Lecture notes: a nanobody on a PadR-family regulator

H13 is the residue to find first on this target. It is a polar, ring-bearing side chain on a helix whose neighbours in the site, I4, G10, L14 and M17, are mostly greasy. A binder here has to satisfy one histidine and cover a good deal of hydrophobic surface around it. Further along lie A18, A21, F25 and M61, and then a loop carrying F53, D54 and R55, where charge comes into play.

The target is a PadR family transcriptional regulator from a Micrarchaeota archaeon, and the sequence shown may be only one domain of it. The binder is a nanobody, numbered sequentially along its chain. Structures and binding effects alike were computed, not measured, so every outcome below is a prediction.

Target sequence: MKEILKLKGGKEHLEKMAKKARTGFETFVLWLFSKRDMHGYELIRILSEEDGFDRAITAAMIYPLLNDMGRRGLLKHKTIPTGKRVKKVYSITPKGIKNLDEAKKRFRQNNLMGNFLREMLK

Starting binder sequence: QVQLVESGGGVVQAGGSLRLSCAASGSIASAAVMAWYRQAPGNVRRLVAAIFSDDGTTNYEDSVRGRFTISRDNAENTVSLQMNSLKPEDTAIYYCNVVRLNFLGYGPSESWGQGTQVTVSS

Predicted structure:
Amino acid sequence: MKEILKLKGGKEHLEKMAKKARTGFETFVLWLFSKRDMHGYELIRILSEEDGFDRAITAAMIYPLLNDMGRRGLLKHKTIPTGKRVKKVYSITPKGIKNLDEAKKRFRQNNLMGNFLREMLK
Amino acid sequence: QVQLVESGGGVVQAGGSLRLSCAASGSIASAAVMAWYRQAPGNVRRLVAAIFSDDGTTNYEDSVRGRFTISRDNAENTVSLQMNSLKPEDTAIYYCNVVRLNFLGYGPSESWGQGTQVTVSS
Repeated sequence: MKEILKLKGGKEHLEKMAKKARTGFETFVLWLFSKRDMHGYELIRILSEEDGFDRAITAAMIYPLLNDMGRRGLLKHKTIPTGKRVKKVYSITPKGIKNLDEAKKRFRQNNLMGNFLREMLK
Repeated sequence: QVQLVESGGGVVQAGGSLRLSCAASGSIASAAVMAWYRQAPGNVRRLVAAIFSDDGTTNYEDSVRGRFTISRDNAENTVSLQMNSLKPEDTAIYYCNVVRLNFLGYGPSESWGQGTQVTVSS
């Protein structure tokens, strides 16, 4: 990896691809929450079953994302009693829906991430 | 993790050609960079060629430019290195490398093959 970063434009290529991948992944998460509310562990289970992701989707990966999306106003959560335990349920917000609608418009453009996400969503 | 298996190495006379192939166990469609490295006896592993997924840009070590060609085949889930005009100096163990981006911002991950020997006799 160090030598790849030293190539002409190598770091810029990786940073650009990382940003696009993160944006595409966030859009997929927003789409999931547009279908129903869910706990963080349910999201982890769903993502762990998808063929397009790394082998291990963990709480350490997902909860920082959910917190960041909450801070940006895309998701909200509330605490719901579940027997003797308390669990957070995450929901998409009106701003999250707006961002998802804008992302759907971009996916109509033929690009690599759009083609990938359309296949993942049918 | 993606498992990588190299093939196509062997013994060849100077001036000859070989085609190395790298088969991946997981989809390479999400790979950000695919590369070939080589390690000559007594030396460190060094980058030979790389291909970036965002625009297909290729980069080559100066000593192989014009003689080696890296390519990828998403349908066959492989990356290849066509090596022409081989020299004794090209004698090394050749390793396939795949860099995948972490969509969640934890940095990129790398996968390596076990290597395939290329021996160029004068």

In the starting model, binder F52 (CDR2) lay against target I4, L7, G10 and H13, while binder D54 hydrogen-bonded to H13. In CDR3, L101 covered M17 and A18, F103 and L104 met F25, and R100 formed a salt bridge with target D54. This design was the first reference.

1. Following N59R + L101D + L104I, binding to the target was predicted to be strongly reduced, and the reference stayed as it was. In the reference, N59 touched target L7, L101 covered M17 and A18, and L104 sat on F25 and M61. The variant gave no reliable placement, so its new contacts cannot be read. A likely contributor is the aspartate at 101, which put a charge against a hydrophobic patch, but the edits were not separated.

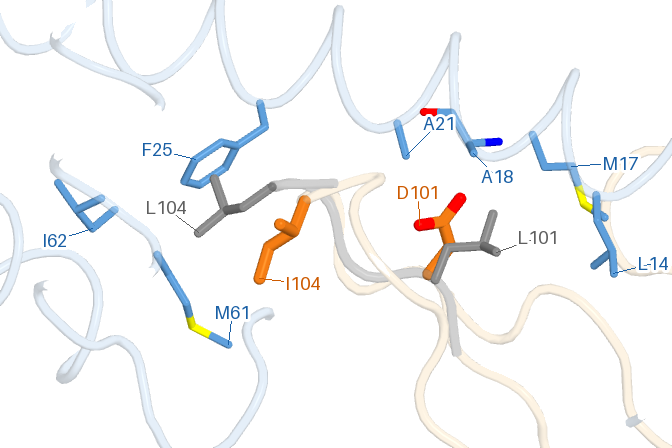
Close-up of L104I and L101D, laid onto the earlier design's pose, with the old side chains gray, the new ones orange and target residues including M17, A18, F25 and M61 blue. These views use one predicted model apiece and draw its polar contacts as dashes; the description keeps to bonds found in a majority of the models.

2. Mutant: D54L + R100N + Y106F; predicted classification: strongly affinity-reducing. The reference was kept. Binder D54 had hydrogen-bonded to H13, R100 had paired with target D54, and the Y106 side chain had hydrogen-bonded to the backbone of A60. The model could not place the variant with confidence. Perhaps the loss of negative charge beside H13 mattered most, though three edits changed at once.

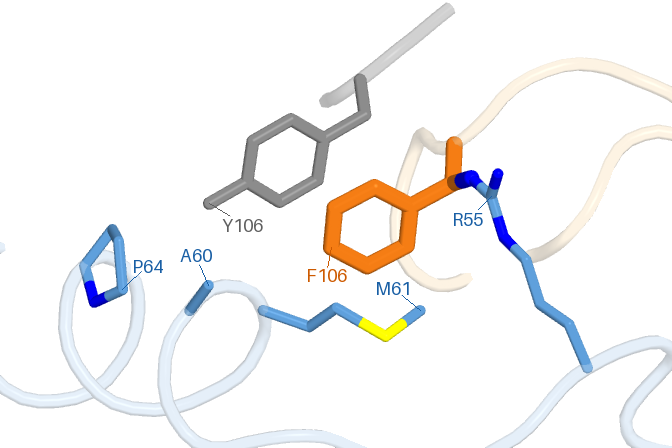
Close-up of Y106F, with target residues R55, A60, M61 and P64.

3. After F103W + L104Y, the predicted affinity for the target was about the same, so neither edit was carried forward. W103 touched the same target residues as F103 had: A21, F25 and F53. Y104 kept F25 and M61 and added I57. Swapping one aromatic for another at 103 probably preserved the character of that contact, and the extra reach at 104 brought no predicted gain.

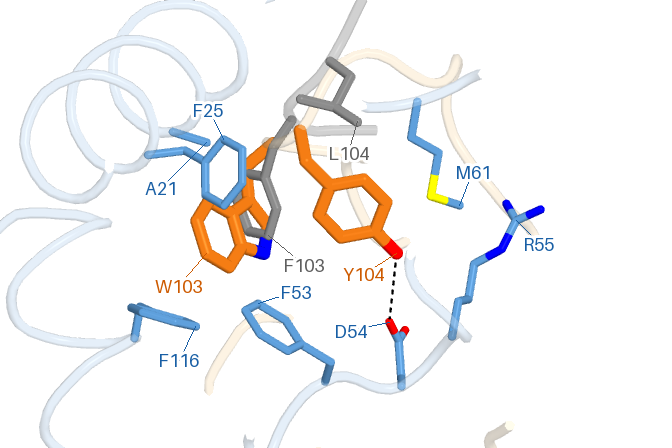
Close-up of F103W and L104Y, with target residues including A21, F25, F53 and M61.

4. Following L101R + L104G, binding to the target was predicted to be strongly reduced. The reference did not change. L101 had covered M17 and A18, and L104 had covered F25 and M61; the variant had no dependable pose to compare. The inference from step 1 extends to the opposite charge: arginine, like aspartate, is poorly suited to an apolar patch. Glycine also removed the whole side chain at 104, so the blame cannot be divided.

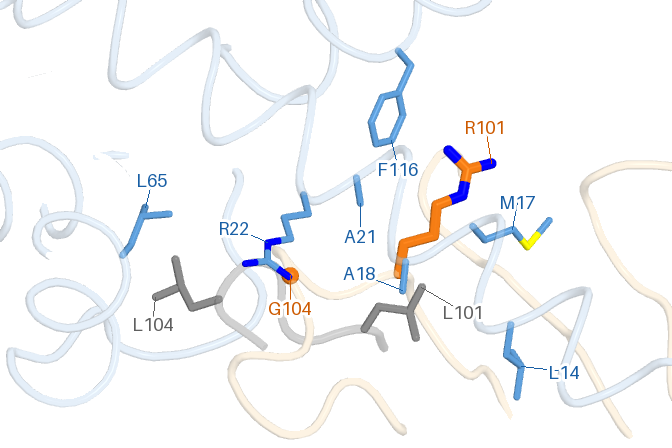
Close-up of L101R and L104G, with target residues including L14, M17, A18 and A21.

5. Mutant: F52W + L104A; predicted classification: affinity-enhancing. Both edits were carried into a new reference. W52 kept I4, G10 and H13, gave up L7, and gained L14 and M17. A104 still met F25 but no longer M61, and binder V33 lost L14. The larger aromatic surface of tryptophan may explain the gain, although the alanine arrived with it and its share is unknown.

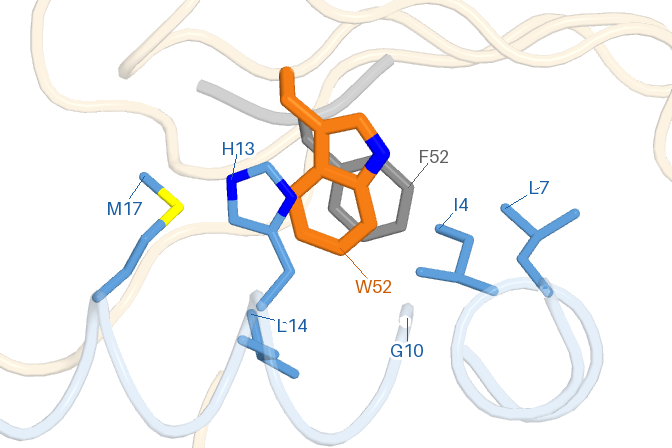
Close-up of F52W, with target residues I4, L7, G10, H13, L14 and M17.

6. After R100A + A104Y, the predicted affinity for the target was about the same, and the reference was retained. A100 had no lasting contact with the target, so the salt bridge to target D54 was gone. Y104 rested on F25, just as A104 had. Perhaps that salt bridge contributed little overall, but a small benefit from the tyrosine could also have hidden its loss.

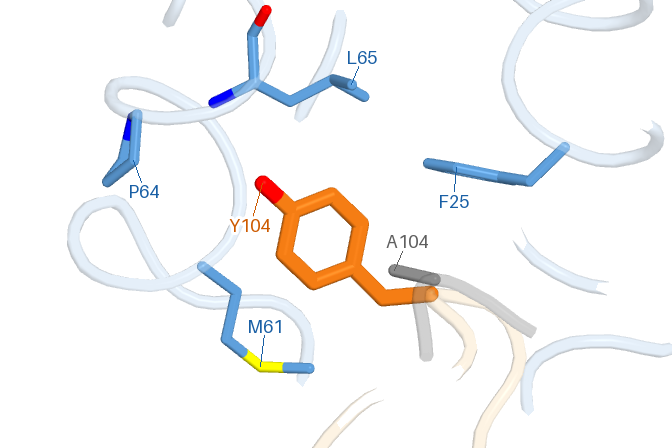
Close-up of A104Y, with target residues F25, M61, P64 and L65.

7. Following L101E + Y106W, binding to the target was predicted to be strongly reduced, leaving the reference in place. L101 now covered L14 as well as M17 and A18, and Y106 lay on M61. No trustworthy pose emerged for the pair. Glutamate was the third charged residue tried at 101, and each came with a large predicted loss. That pattern suggests the patch rejects charge of either sign, though another edit was present every time.

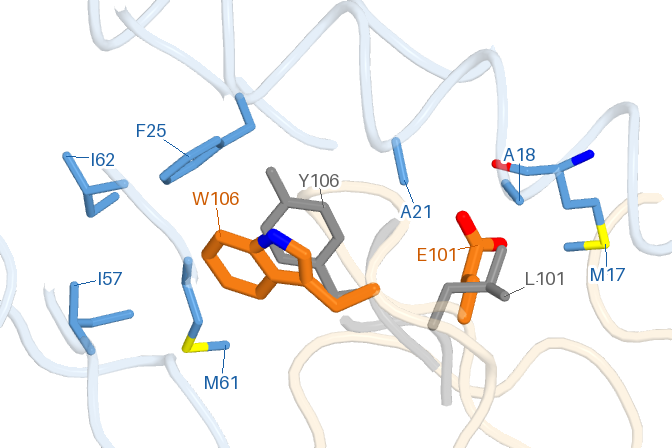
Close-up of Y106W and L101E, with target residues including M17, A18, F25 and M61.

8. Mutant: W52D + D55N + S109L; predicted classification: strongly affinity-reducing. The reference stood. W52 had covered I4, G10, H13, L14 and M17, whereas binder D55 only grazed H13 and S109 had no stable contact. The variant's pose was too uncertain to interpret. The likeliest cause is W52D, which replaced a broad aromatic with a small charged group on a mostly apolar surface.

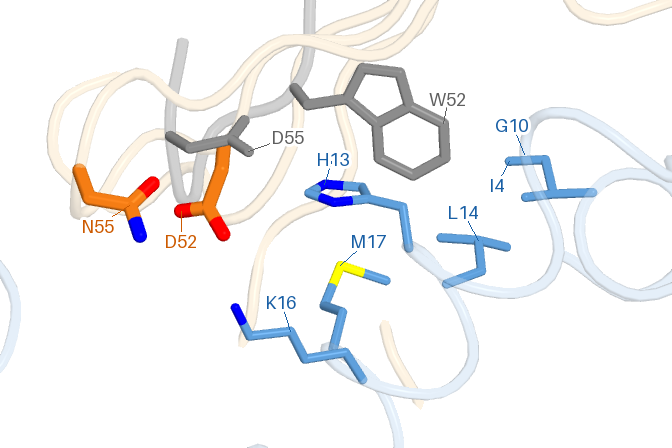
Close-up of W52D and D55N, with target residues including I4, H13, L14 and M17.

9. After D55V + R100P, the predicted affinity for the target was lower, and neither edit was kept. V55 and P100 both lacked steady contacts, and the salt bridge from R100 to target D54 disappeared. That loss alone is a weak explanation, since R100A in step 6 had removed the same bridge at no clear cost. More tellingly, L101 lost L14, A104 lost F25 and P108 lost M1, while F103 gained only A21. Lost apolar contact probably accounts for part of the drop.

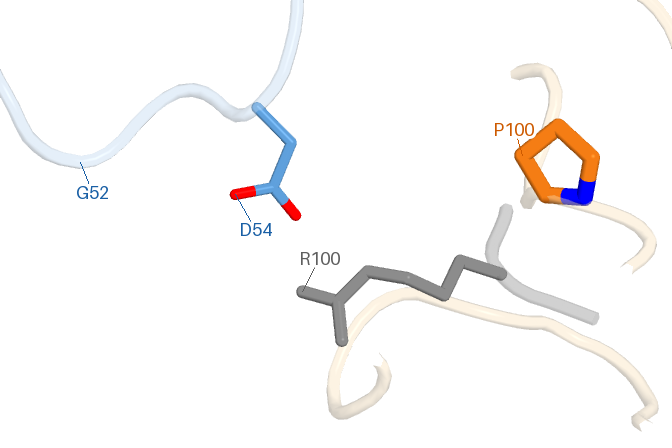
Close-up of R100P, with target residues G52 and D54.

10. Following D54N + A104I + G105Q, binding to the target was predicted to be strongly reduced. The reference was unchanged. Binder D54 had hydrogen-bonded to H13 and touched M17, A104 had met F25, and G105 had brushed A18 and R22. Again the new pose was not reliable. Asparagine is close to aspartate in size but uncharged, which fits the idea from step 2 that the negative charge near H13 matters. The other two edits leave that open.

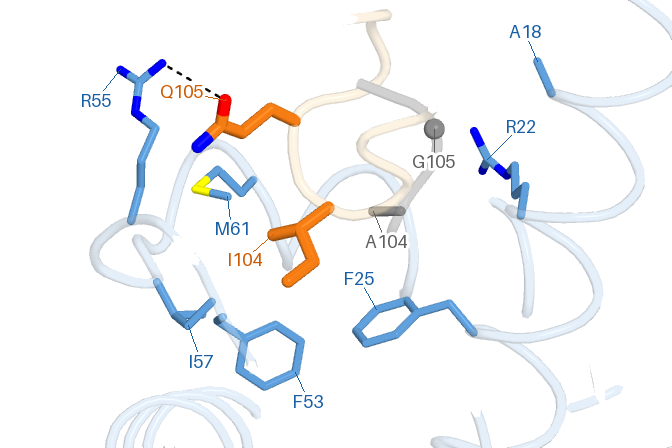
Close-up of A104I and G105Q, with target residues including A18, R22, F25 and M61.

11. Mutant: F103G + Y106G; predicted classification: affinity-enhancing. Both glycines entered the new reference. F103 had covered F25, F53 and I57; G103 merely skimmed A21, R22 and F25. Y106 had lain on M61; G106 instead made a hydrogen bond from its backbone to R55. The contacts do not fully explain a gain after so much aromatic surface was lost. One possibility is that removing bulk let the loop's backbone take part.

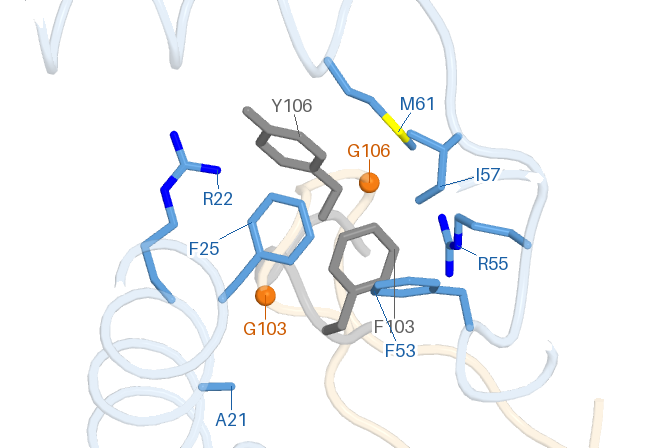
Close-up of F103G and Y106G, with target residues including F25, F53, R55 and M61.

12. After S27Y + N102D + S109L, the predicted affinity for the target was higher, and all three edits joined the reference. Y27 settled on G52 and M120, where S27 had only grazed E119. N102 had hydrogen-bonded to target D54; D102 formed a salt bridge with R55 and touched F53. L109 exchanged a hydrogen bond to target D54 for contact with R55. The backbones of Q1 and V2 also gained hydrogen bonds to target D54. Opposite charges at D102 and R55 offer a plausible reason, but the credit is shared.

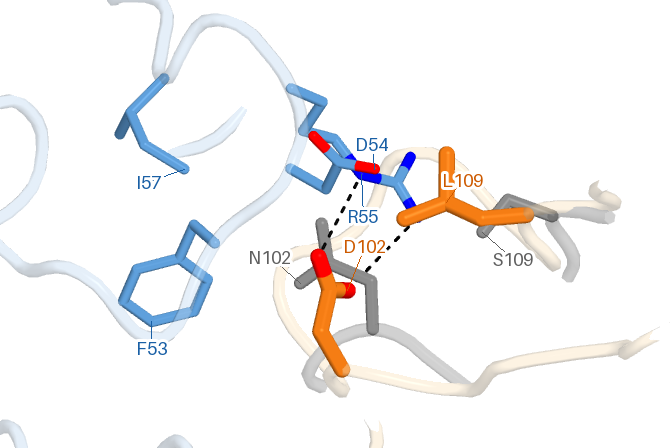
Close-up of N102D and S109L, with target residues F53, D54, R55 and I57.

13. Following W52L + A104Y, binding to the target was predicted to be strongly reduced, so the reference was kept. L52 held on to H13 but lost I4, G10, L14 and M17. Y104 gained F53, R55, I57 and M61, plus a side-chain hydrogen bond to the backbone of R55. Binder D54 gained a salt bridge with K16, and the backbone of A32 a hydrogen bond to H13. L47 lost I4, D102 lost F53, and G106 lost its bond to R55. The smaller, non-aromatic leucine probably left the helix poorly covered, and the gains elsewhere did not make up for it.

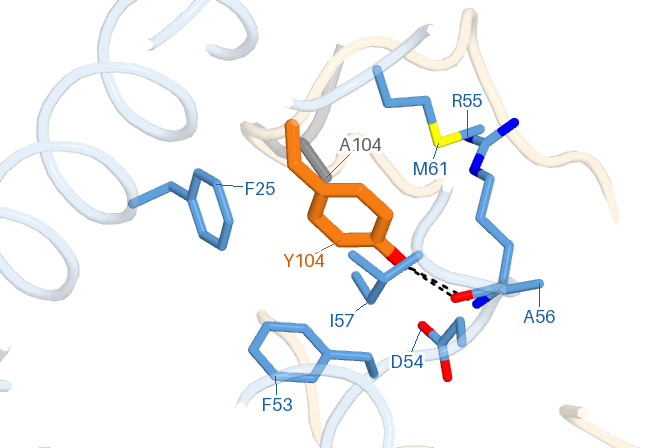
Close-up of A104Y, with target residues including F25, F53, R55 and M61.

14. Mutant: D102Y + G105M; predicted classification: strongly affinity-reducing. The reference held. Y102 still touched F53 but could not form the salt bridge with R55. M105 picked up F25, I57 and M61, where G105 had barely met R22 and M61. The backbone hydrogen bonds from V2 to target D54 and from L47 to E3 were lost, as was L47's contact with I4. Losing the negative charge opposite R55 is a reasonable partial explanation.

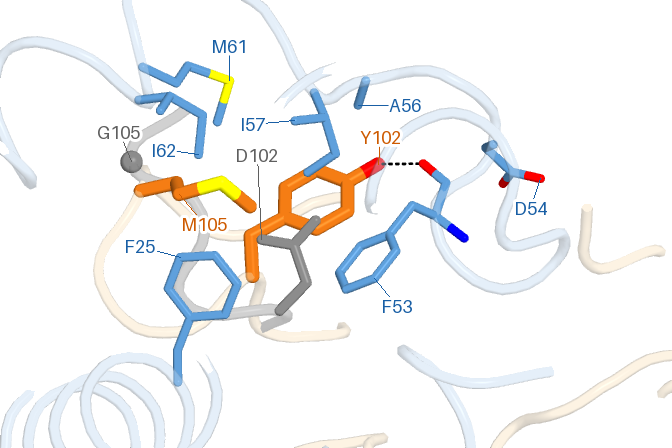
Close-up of D102Y and G105M, with target residues including F25, F53, I57 and M61.

15. After Y27F + S30M + L109A, the predicted affinity for the target was lower, and the reference remained. F27 kept G52 but exchanged M120 for E119, M30 added G52 to F116, and A109 moved from R55 to target D54. Q1 and V2 lost their backbone bonds to target D54. D102 lost its salt bridge with R55 and ended near target D54, a like charge. That electrostatic change probably hurt, whichever edit prompted it.

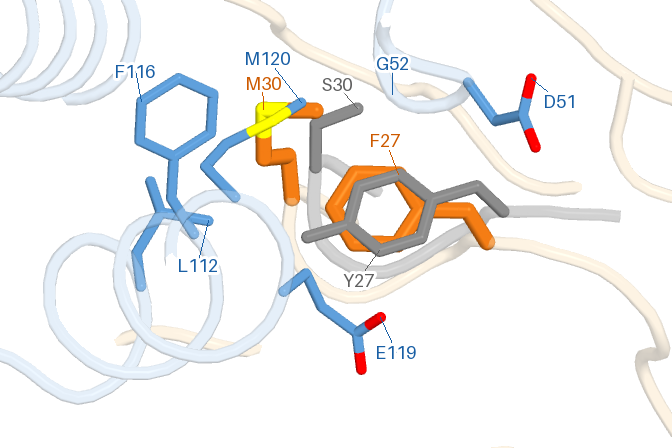
Close-up of Y27F and S30M, with target residues including G52, F116, E119 and M120.

16. Following Y27N + A29D + G105S, binding to the target was predicted to be reduced, and no edit was adopted. N27 only skimmed target D54, having lost G52 and M120. D29 lost the contact that A29 had made with E119, while S105 gained R55. Backbone hydrogen bonds from Q1 and V2 to target D54, and from G103 to R22, also vanished. Aspartate facing glutamate may have added repulsion, but the edits were not tested apart.

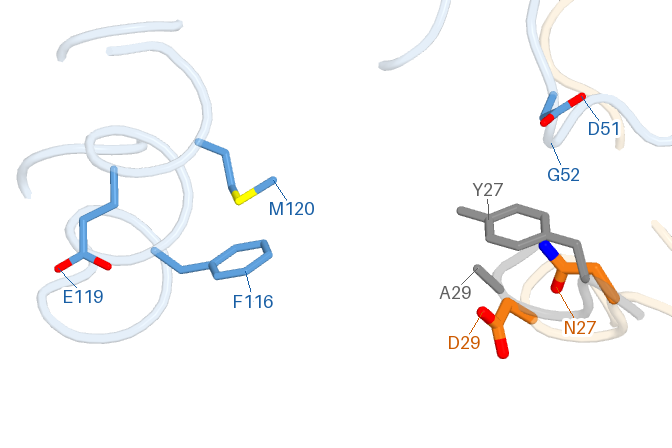
Close-up of Y27N and A29D, with target residues including G52, F116, E119 and M120.

The overall best was the design from step 12, which carried S27Y, F52W, N102D, F103G, L104A, Y106G and S109L. It was predicted to bind far better than the start, with moderate confidence in its modelled interface.

Final binder sequence: QVQLVESGGGVVQAGGSLRLSCAASGYIASAAVMAWYRQAPGNVRRLVAAIWSDDGTTNYEDSVRGRFTISRDNAENTVSLQMNSLKPEDTAIYYCNVVRLDGAGGGPLESWGQGTQVTVSS

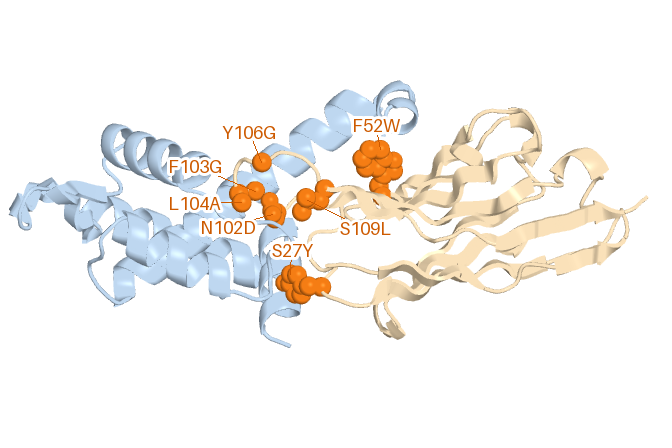
The whole final complex, target pale blue and binder pale orange, with side chains that differ from the start as orange spheres.

What does this target want from a binder? The predictions favor a large aromatic at 52, with tryptophan ahead of phenylalanine, to cover I4, G10, H13, L14 and M17. Sets containing aspartate or leucine there fell sharply. They favor aspartate at 54 beside H13, and an uncharged, greasy leucine at 101 against L14, M17 and A18.

Near the loop, they favor a negative charge at 102 to pair with R55, and glycines at 103 and 106, tested only as a pair. Position 104 accepted alanine, and tyrosine there brought no clear gain. Glycine at 105 looks best left alone, since every set that replaced it fell. Tyrosine at 27 and leucine at 109 belonged to the best set, and sets that changed them afterwards did worse. The salt bridge from R100 seems less critical.

Avoid charge at 101, loss of aromatic surface at 52 and loss of negative charge at 54 or 102. Most of these edits travelled in company, so treat each lesson as a lead to test alone.